# A nanobody against Clostridium thioredoxin, mutant by mutant

The nanobody covers a patch of Clostridium thioredoxin where a helix near the start of the chain, the C-terminal helix, and neighboring strands and loops come together. This surface mixes glutamates and lysines with small polar, aliphatic and aromatic side chains.

Target sequence: MKRLTSIEEIKKFISTNELALIYVTSKLETCSVCHMLLPKIQEQLNKFPKLEIGTVDSSEVLEVAGEFYIFSLPLIIFYAEGKEVLREGRFIAMDNLKNTVERYYNLIYK

Starting nanobody: EVQLVESGGRLVRTGGSLRLSCAASGYTVSDYTMGWFRQAPGKEREVVAAITKLFYTPWYADSVKGRFTISRDNAKNTVYLQMNSLKPEDTAVYYCARRSYPASRIDVPSEYAYWGQGTQVTVSS

Co-folded model of the target and the binder:
């Protein structure tokens, strides 16, 4: 899992990884759900070794909300081949996330 | 049998243009992510451009962005690299390559399995 610390780094992460998921939080807005969700995301998605997961702290990357049209946190955005295919907010539907990742994983890798 | 044959490499002057072709046989090019790589003498092979399997998204290395364009012709089962505004630092052997395994990175040579033999591009001052 990679910590992403600039807009340029986020965009490269998205474009260079065939399957990329970014997890956006803020350390300045204490979010107990944010700290509890990341381990669950990692555990549920560990079965997809070619899925790359990156983390973004919106208090560190101030431009991220504007660049990615982010209106609330925490947020998961899943990309396949550089295209956004799923966006899930605070109440992340883990089955939907897992099933969507699996669908694109199979489409790319069979 | 998967085969990739590059062509079109030649000597061109700085500022010139050149189109490389990669004719594929043994599979359908639109079913796989395809990449163009280059290797200059004494340097490691590096990614130049790629075109993705599902969404046909072009990807470019920063050094060529805005100057090079990757495309494909499904009827001819061929991938192209249009190179414009060529510079001496673009001098290299150019290779096309296809993915054969699940991979996570579009820009890593070791995640491509099938390679052509290469075509030499030389850009003179």

All structures and binding outcomes here are computed predictions, and none has been measured. Numbering runs sequentially along each chain and follows no antibody scheme. Residues belong to the binder unless marked as the target's. Each mutant is made from and compared with the reference, the best design so far, which at first is the starting nanobody.

## CDR2 and CDR3 around target E81 and T16

What happens when K53R and T57V are made together in CDR2?

Prediction: The mutant scores about level with the reference, which stays. R53 keeps hydrogen bonds to target E81 and the backbone of target I108 but loses the one to target L107. Valine lacks the hydroxyl of T57 and trades a hydrogen bond to the target E81 backbone for packing against target K83. F55 also settles against target E81, so gains may offset losses.

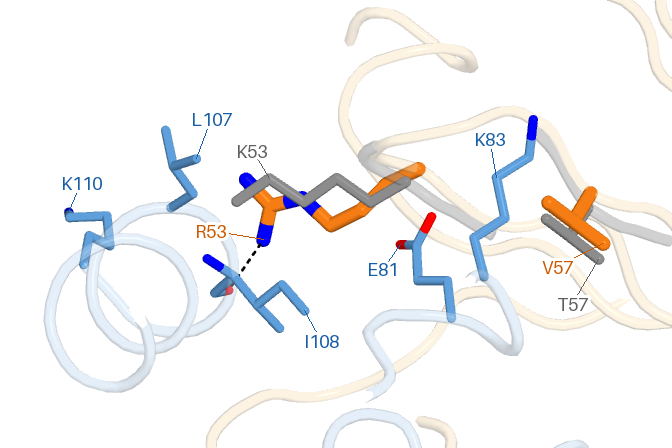
K53R and T57V near target E81, K83, L107, I108 and K110, with old side chains gray, new ones orange and target residues blue. In every panel, a dashed line is a polar contact in that particular model; some don't hold up in repeat predictions, and the text doesn't count them.

How does L54I in CDR2 fare alongside R99H and I106M in CDR3?

Prediction: It scores far below the reference. I54 loses leucine's contact with target I108, and H99 replaces the salt bridge to target E18 with a hydrogen bond and packing. M106 meets target T16 as isoleucine does. These modest shifts do not readily explain so large a drop.

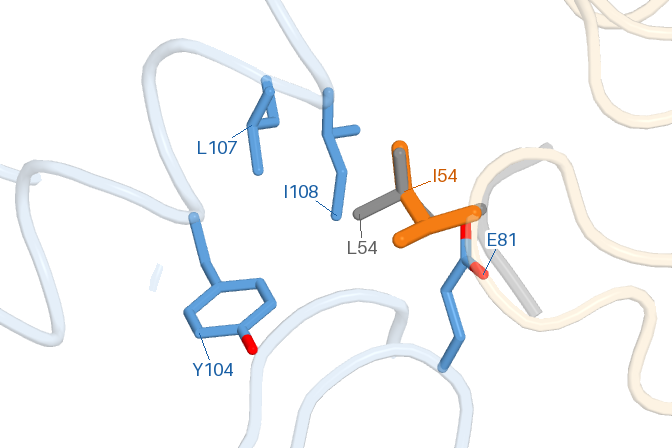
L54I beside target E81, Y104, L107 and I108.

What do T52N, K53M and R105L do in combination?

Prediction: They put the mutant far below the reference, with no reliable model of the complex. In the reference, T52 hydrogen-bonds to target E81, K53 bonds to the backbone of target L107 and I108, and R105 only grazes target T16 and N17. Disturbing the polar CDR2 contacts is a plausible cause, though no mutation is isolated.

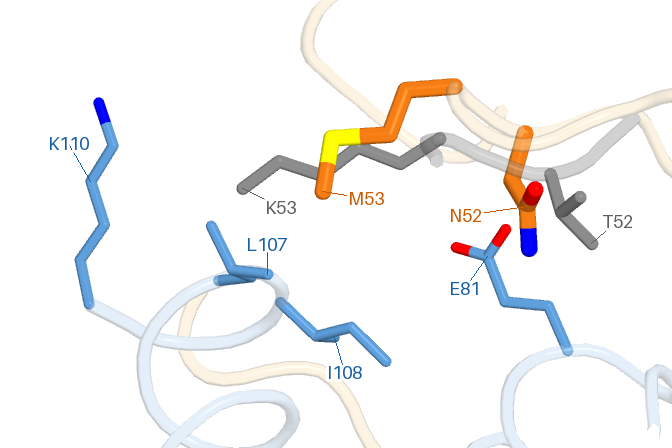
K53M and T52N laid onto the earlier design's pose, near target E81, L107, I108 and K110.

Where does a mutant with L54I, I106T and D107Q land?

Prediction: This one scores below the reference. I54 again misses target I108, while Q107 still rests on target T16. T106 touches target E18 and gives up the packing and backbone pairing with target T16, and W59 loses its hydrogen bond to target S15. A looser fit along that target helix may be responsible.

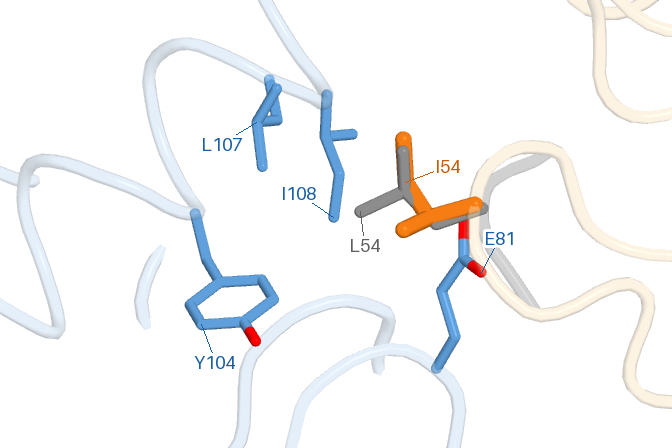
L54I with target E81, Y104, L107 and I108 around it.

What follows from pairing W59L in CDR2 with D107T in CDR3?

Prediction: The pair scores below the reference. L59 still lies against target S15 and T16, but has no indole NH to donate a hydrogen bond to the serine. T107 preserves contact with target T16, and I106 adds one with target E18. The missing bond is a likely cost, although D107T may contribute.

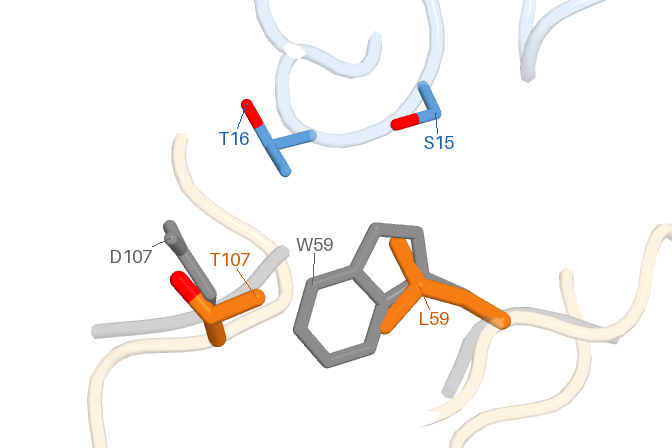
W59L and D107T next to target S15 and T16.

## The tip of CDR2

What is the effect of F55E alone?

Prediction: The mutant falls far below the reference and cannot be placed on the target with confidence. The F55 ring nestles among target A80, K83, V85 and Y104, while its backbone bonds to target E81. Glutamate would bring a charge into this largely nonpolar pocket, beside an acidic residue, which probably explains the result.

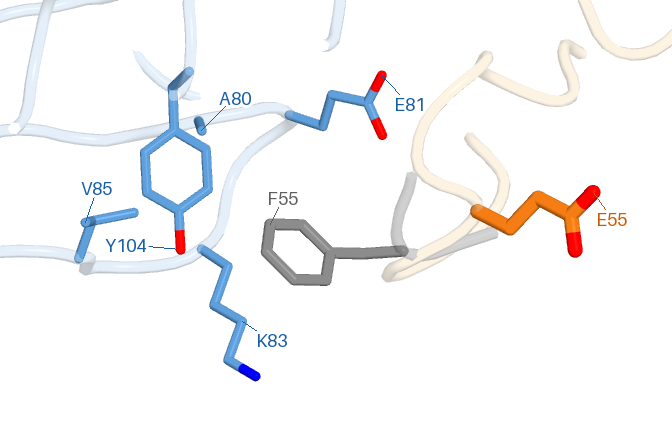
F55E among target A80, E81, K83, V85 and Y104.

And what about Y56G, one position along?

Prediction: Y56G scores above the reference and is carried forward. Tyrosine and glycine both only brush target E81, so the contacts do not explain the gain. Glycine allows unusual backbone angles and may let the CDR2 turn sit more comfortably.

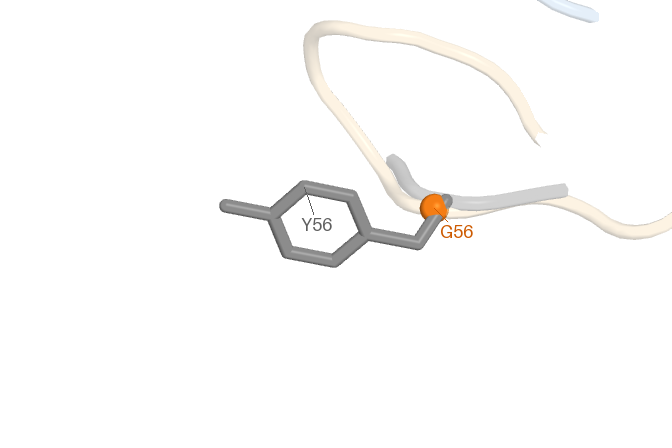
Y56G, with no target residue near enough to be drawn.

How does the loop respond to L54Y?

Prediction: The mutant scores much like the reference and is not kept. Y54 retains the backbone hydrogen bond to target E81 and contact with target L107, but sheds leucine's packing against target E81 and I108. Those lost contacts seem dispensable here, which cautions against blaming the earlier L54I results on target I108 alone.

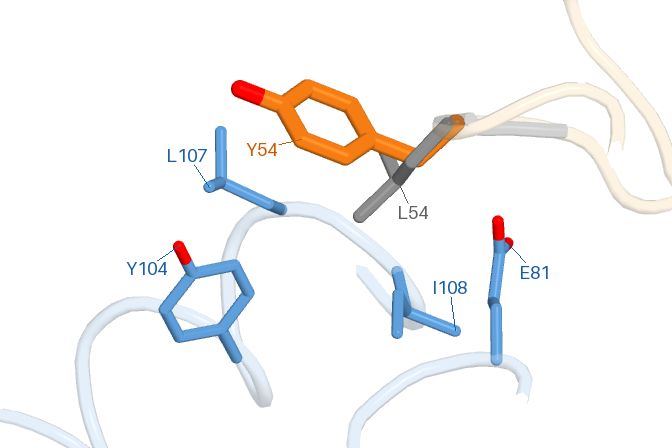
L54Y near target E81, Y104, L107 and I108.

## Around target K50 and K83

What comes of T57E in CDR2 with A103M in CDR3?

Prediction: Together they score far below the reference. E57 swaps a hydrogen bond to the target E81 backbone for a salt bridge with target K83. M103 loses alanine's backbone bond to target Y109 and hardly reaches target K50. Since the T57V mutant tolerates losing the same bond at 57, bulk at 103 or charge at 57 is the likelier problem.

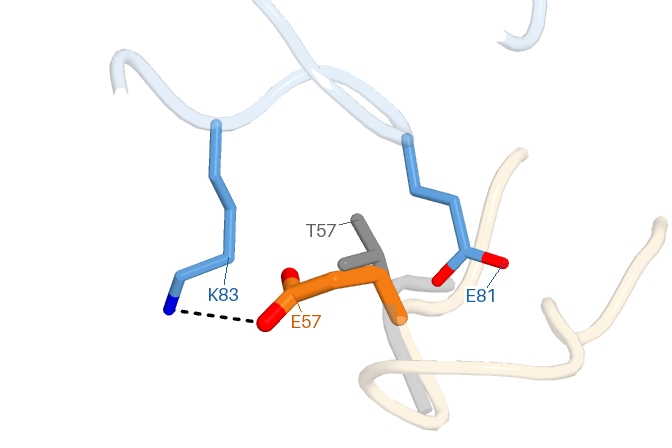
T57E beside target E81 and K83.

How does S104F in CDR3 compare?

Prediction: It scores below the reference. F104 still leans on target K50, but the backbone pairing with target E18 disappears, as does the W59 hydrogen bond to target S15. The large ring probably displaces a segment where serine fits closely.

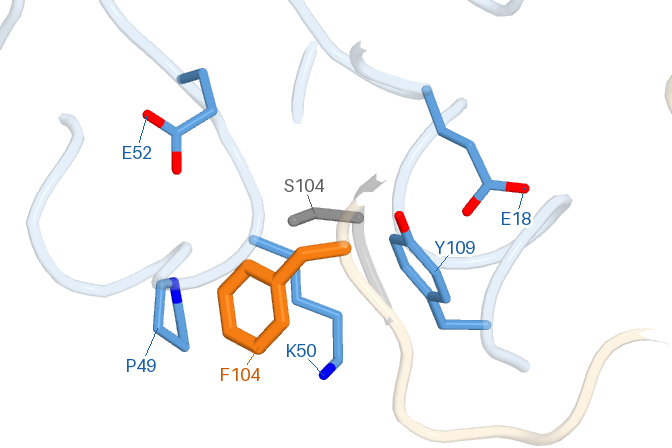
S104F with target E18, P49, K50, E52 and Y109.

What if CDR3 takes Y101L, A103V and S104N at once?

Prediction: The result is far below the reference. L101 loses most of tyrosine's packing against target I108 and Y109, and V103 loses the backbone bond to target Y109. N104 keeps the pairing with target E18 and adds a bond to the target K50 backbone, while L54 shifts from target I108 to target Y104. Crowding at 103 and 104 is possible, but the effects cannot be separated.

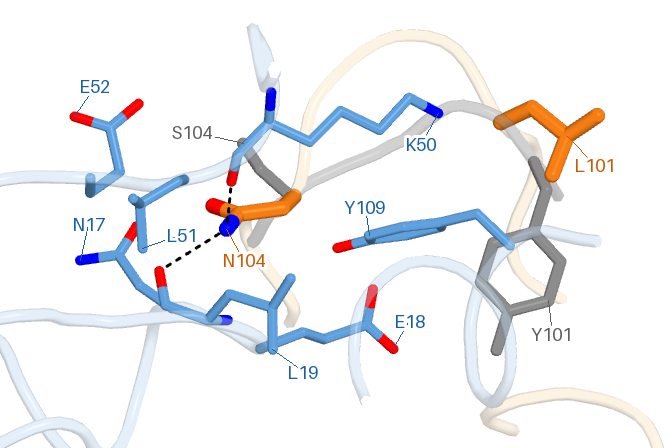
S104N and Y101L near target N17, E18, L19, K50, L51, E52 and Y109.

How does T33I in CDR1 combine with F55M and T57G in CDR2?

Prediction: This mutant scores far below the reference, and its placement is uncertain. The mutations remove the T33 hydroxyl that bonds to target E18, the T57 hydroxyl that bonds to the target E81 backbone, and the pocket-filling F55 ring. Losing the ring would fit the F55E result, though any of these may matter.

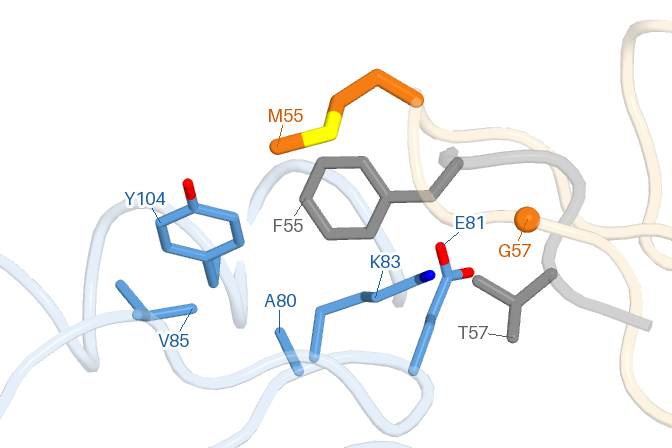
F55M and T57G with target A80, E81, K83, V85 and Y104.

## CDR3 and its neighbors around target E18

What does R99Y do by itself?

Prediction: R99Y scores below the reference. The salt bridge with target E18 gives way to simple packing, and I106 also comes to touch that glutamate. From this mutant alone, either the lost charge or the rigid ring could be the cause.

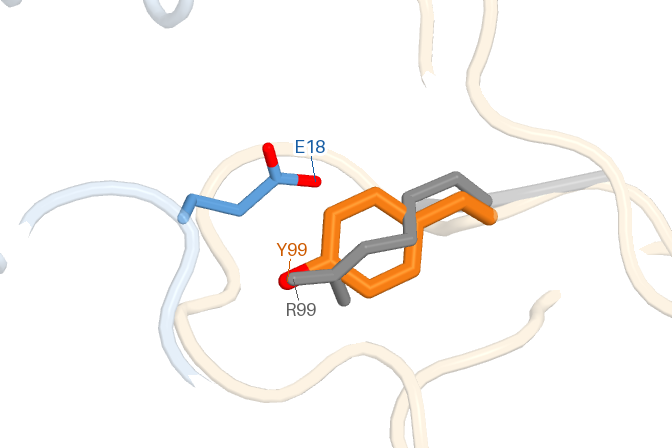
R99Y beside target E18.

How does R99L fare at the same position?

Prediction: It scores roughly even with the reference, so R99 stays. L99 also exchanges the salt bridge for packing against target E18, and I106 gains the same contact. The charge therefore seems optional here, and tyrosine's cost more likely comes from its size or shape.

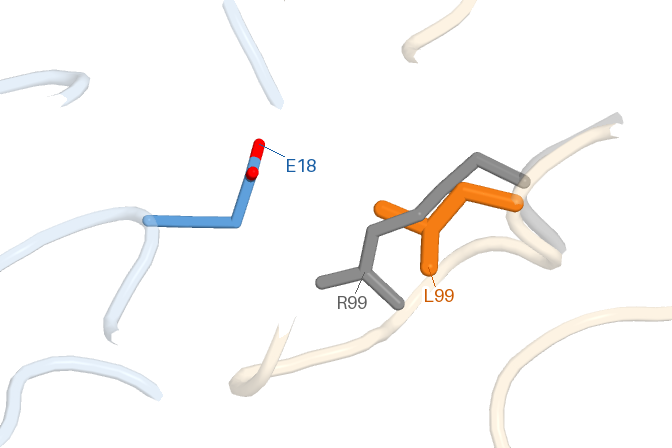
R99L beside target E18.

What happens when R99L comes with Y101E and P102S?

Prediction: The mutant scores above the reference and replaces it, carrying all three mutations forward. L99 rests against target E18. E101 leaves target I108 and Y109 and makes a backbone hydrogen bond to target K50, which S102 touches less than proline does. K53 and L54 rearrange along the target's C-terminal helix, and A103 loses its bond to target Y109. Because R99L alone is neutral, the gain probably involves Y101E, P102S or both, perhaps through a more flexible loop with an acid near the target lysine.

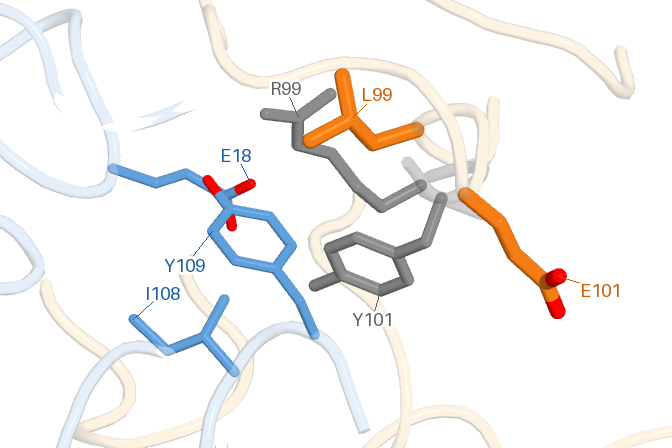
Y101E and R99L near target E18, I108 and Y109.

What does restoring arginine with L99R do in this loop?

Prediction: The mutant scores about the same as the reference, which keeps L99. The salt bridge to target E18 returns, as does the K53 bond to the target L107 backbone, while F55 loses packing against target E81. Again, the salt bridge brings no clear advantage.

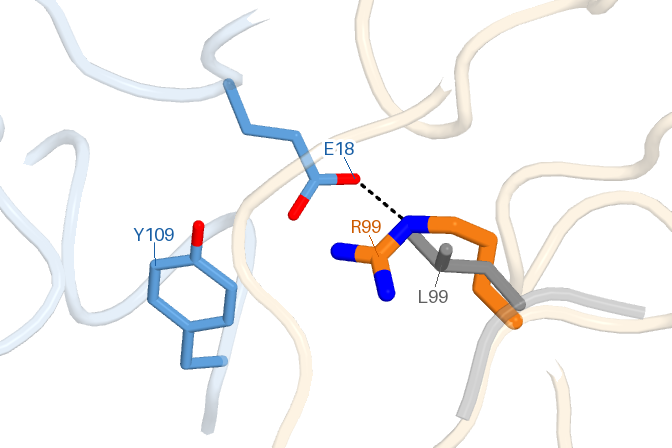
L99R with target E18 and Y109.

Where do T33L, S102I and I106F leave the design?

Prediction: They leave it far below the reference. L33 touches target E18 without threonine's hydrogen bond, and I102, like serine, only skims target K50. F106 keeps its backbone pairing and spreads over target S15, T16 and N17, but leaves target E18. Elsewhere, S104 bonds to target E52 and D107 forms a salt bridge with target K12, while T57 loses its bond to target E81. The lost hydrogen bonds or added bulk may outweigh the new contacts.

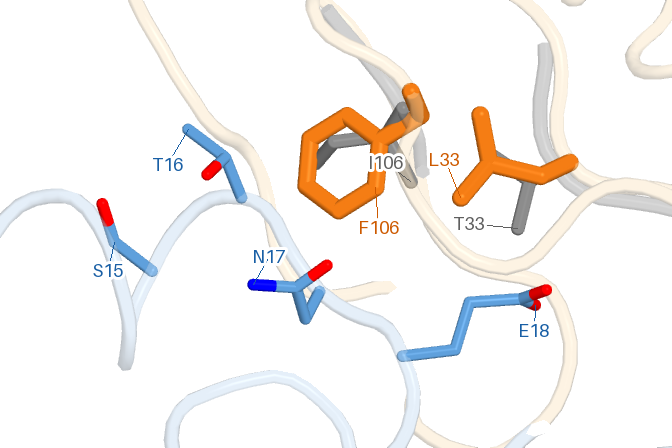
I106F and T33L near target S15, T16, N17 and E18.

What is the outcome of L99R together with A103G?

Prediction: This pair scores above the reference, and both mutations are kept. Where L99 only rests on target E18, R99 forms the salt bridge, bonds to the target I108 backbone and lies against target Y109, despite approaching the positive target K50. K53 regains its bond to target L107. G103, like alanine, makes little contact. Since L99R alone is neutral, glycine probably supplies room or flexibility for arginine to reach farther, though A103G is not tested alone.

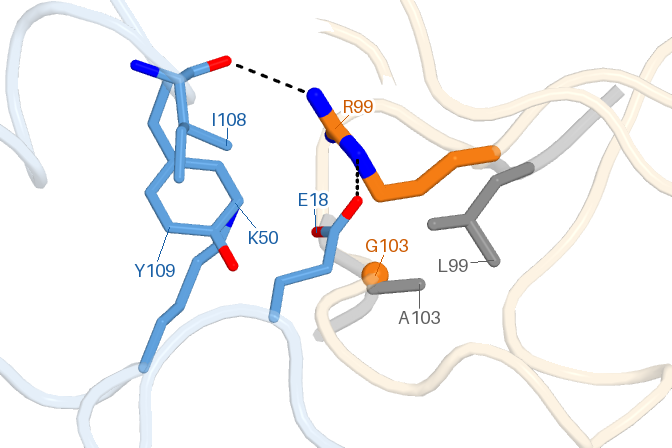
L99R and A103G among target E18, K50, I108 and Y109.

How does K53S in CDR2 fare with S104D and D107I in CDR3?

Prediction: The mutant scores below the reference and is set aside. Short S53 keeps its backbone bond to target E81 but no longer reaches target L107 or I108. D104 still pairs with target E18, yet loses contact with target Y109 and puts a negative charge near target E52. I107 stays against target T16. Lost reach and charge repulsion are both plausible costs.

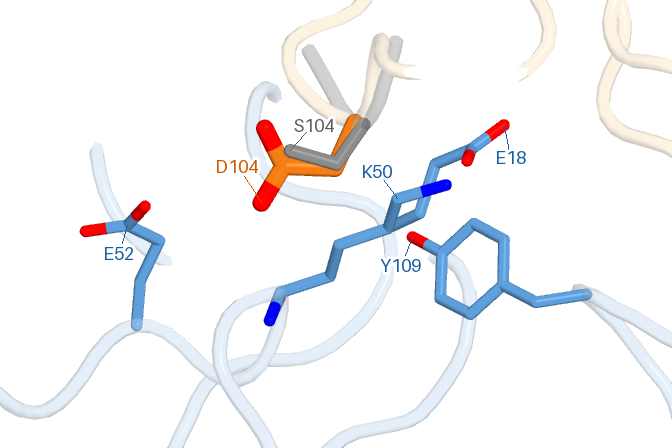
S104D near target E18, K50, E52 and Y109.

## The whole interface

The best design overall is the L99R and A103G mutant, which scores far above the start and has a confidently predicted interface. With arginine back at 99, it differs from the start by Y56G, Y101E, P102S and A103G.

Final nanobody: EVQLVESGGRLVRTGGSLRLSCAASGYTVSDYTMGWFRQAPGKEREVVAAITKLFGTPWYADSVKGRFTISRDNAKNTVYLQMNSLKPEDTAVYYCARRSESGSRIDVPSEYAYWGQGTQVTVSS

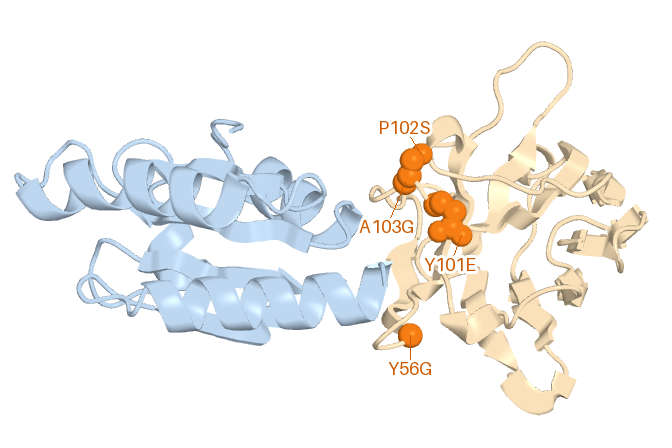
The final complex, with the target pale blue, the binder pale orange and side chains that differ from the start as orange spheres.

The predictions favor a CDR2 that surrounds target E81 with hydrogen bonds, from T52, T57 and the backbone of residues 53 to 55, and seats the F55 ring among target A80, K83, V85 and Y104. A long basic residue suits 53, leucine or tyrosine suits 54, and glycine is preferred over tyrosine at 56. Along target S15 to E18, the favored design uses hydrogen-bonding side chains at T33 and W59, with backbone pairing from S104 and I106.

In CDR3, the predictions favor E101 with small residues at 102 to 104, and arginine at 99 when glycine occupies 103. They disfavor an acid at 55 and an aromatic ring at 99 or 104. Evidence from combined mutations also argues, less firmly, against bulk at 103, an acid near target E52, and removing the polar groups at 33, 53 and 59. An added salt bridge is not enough by itself to improve predicted binding on this surface.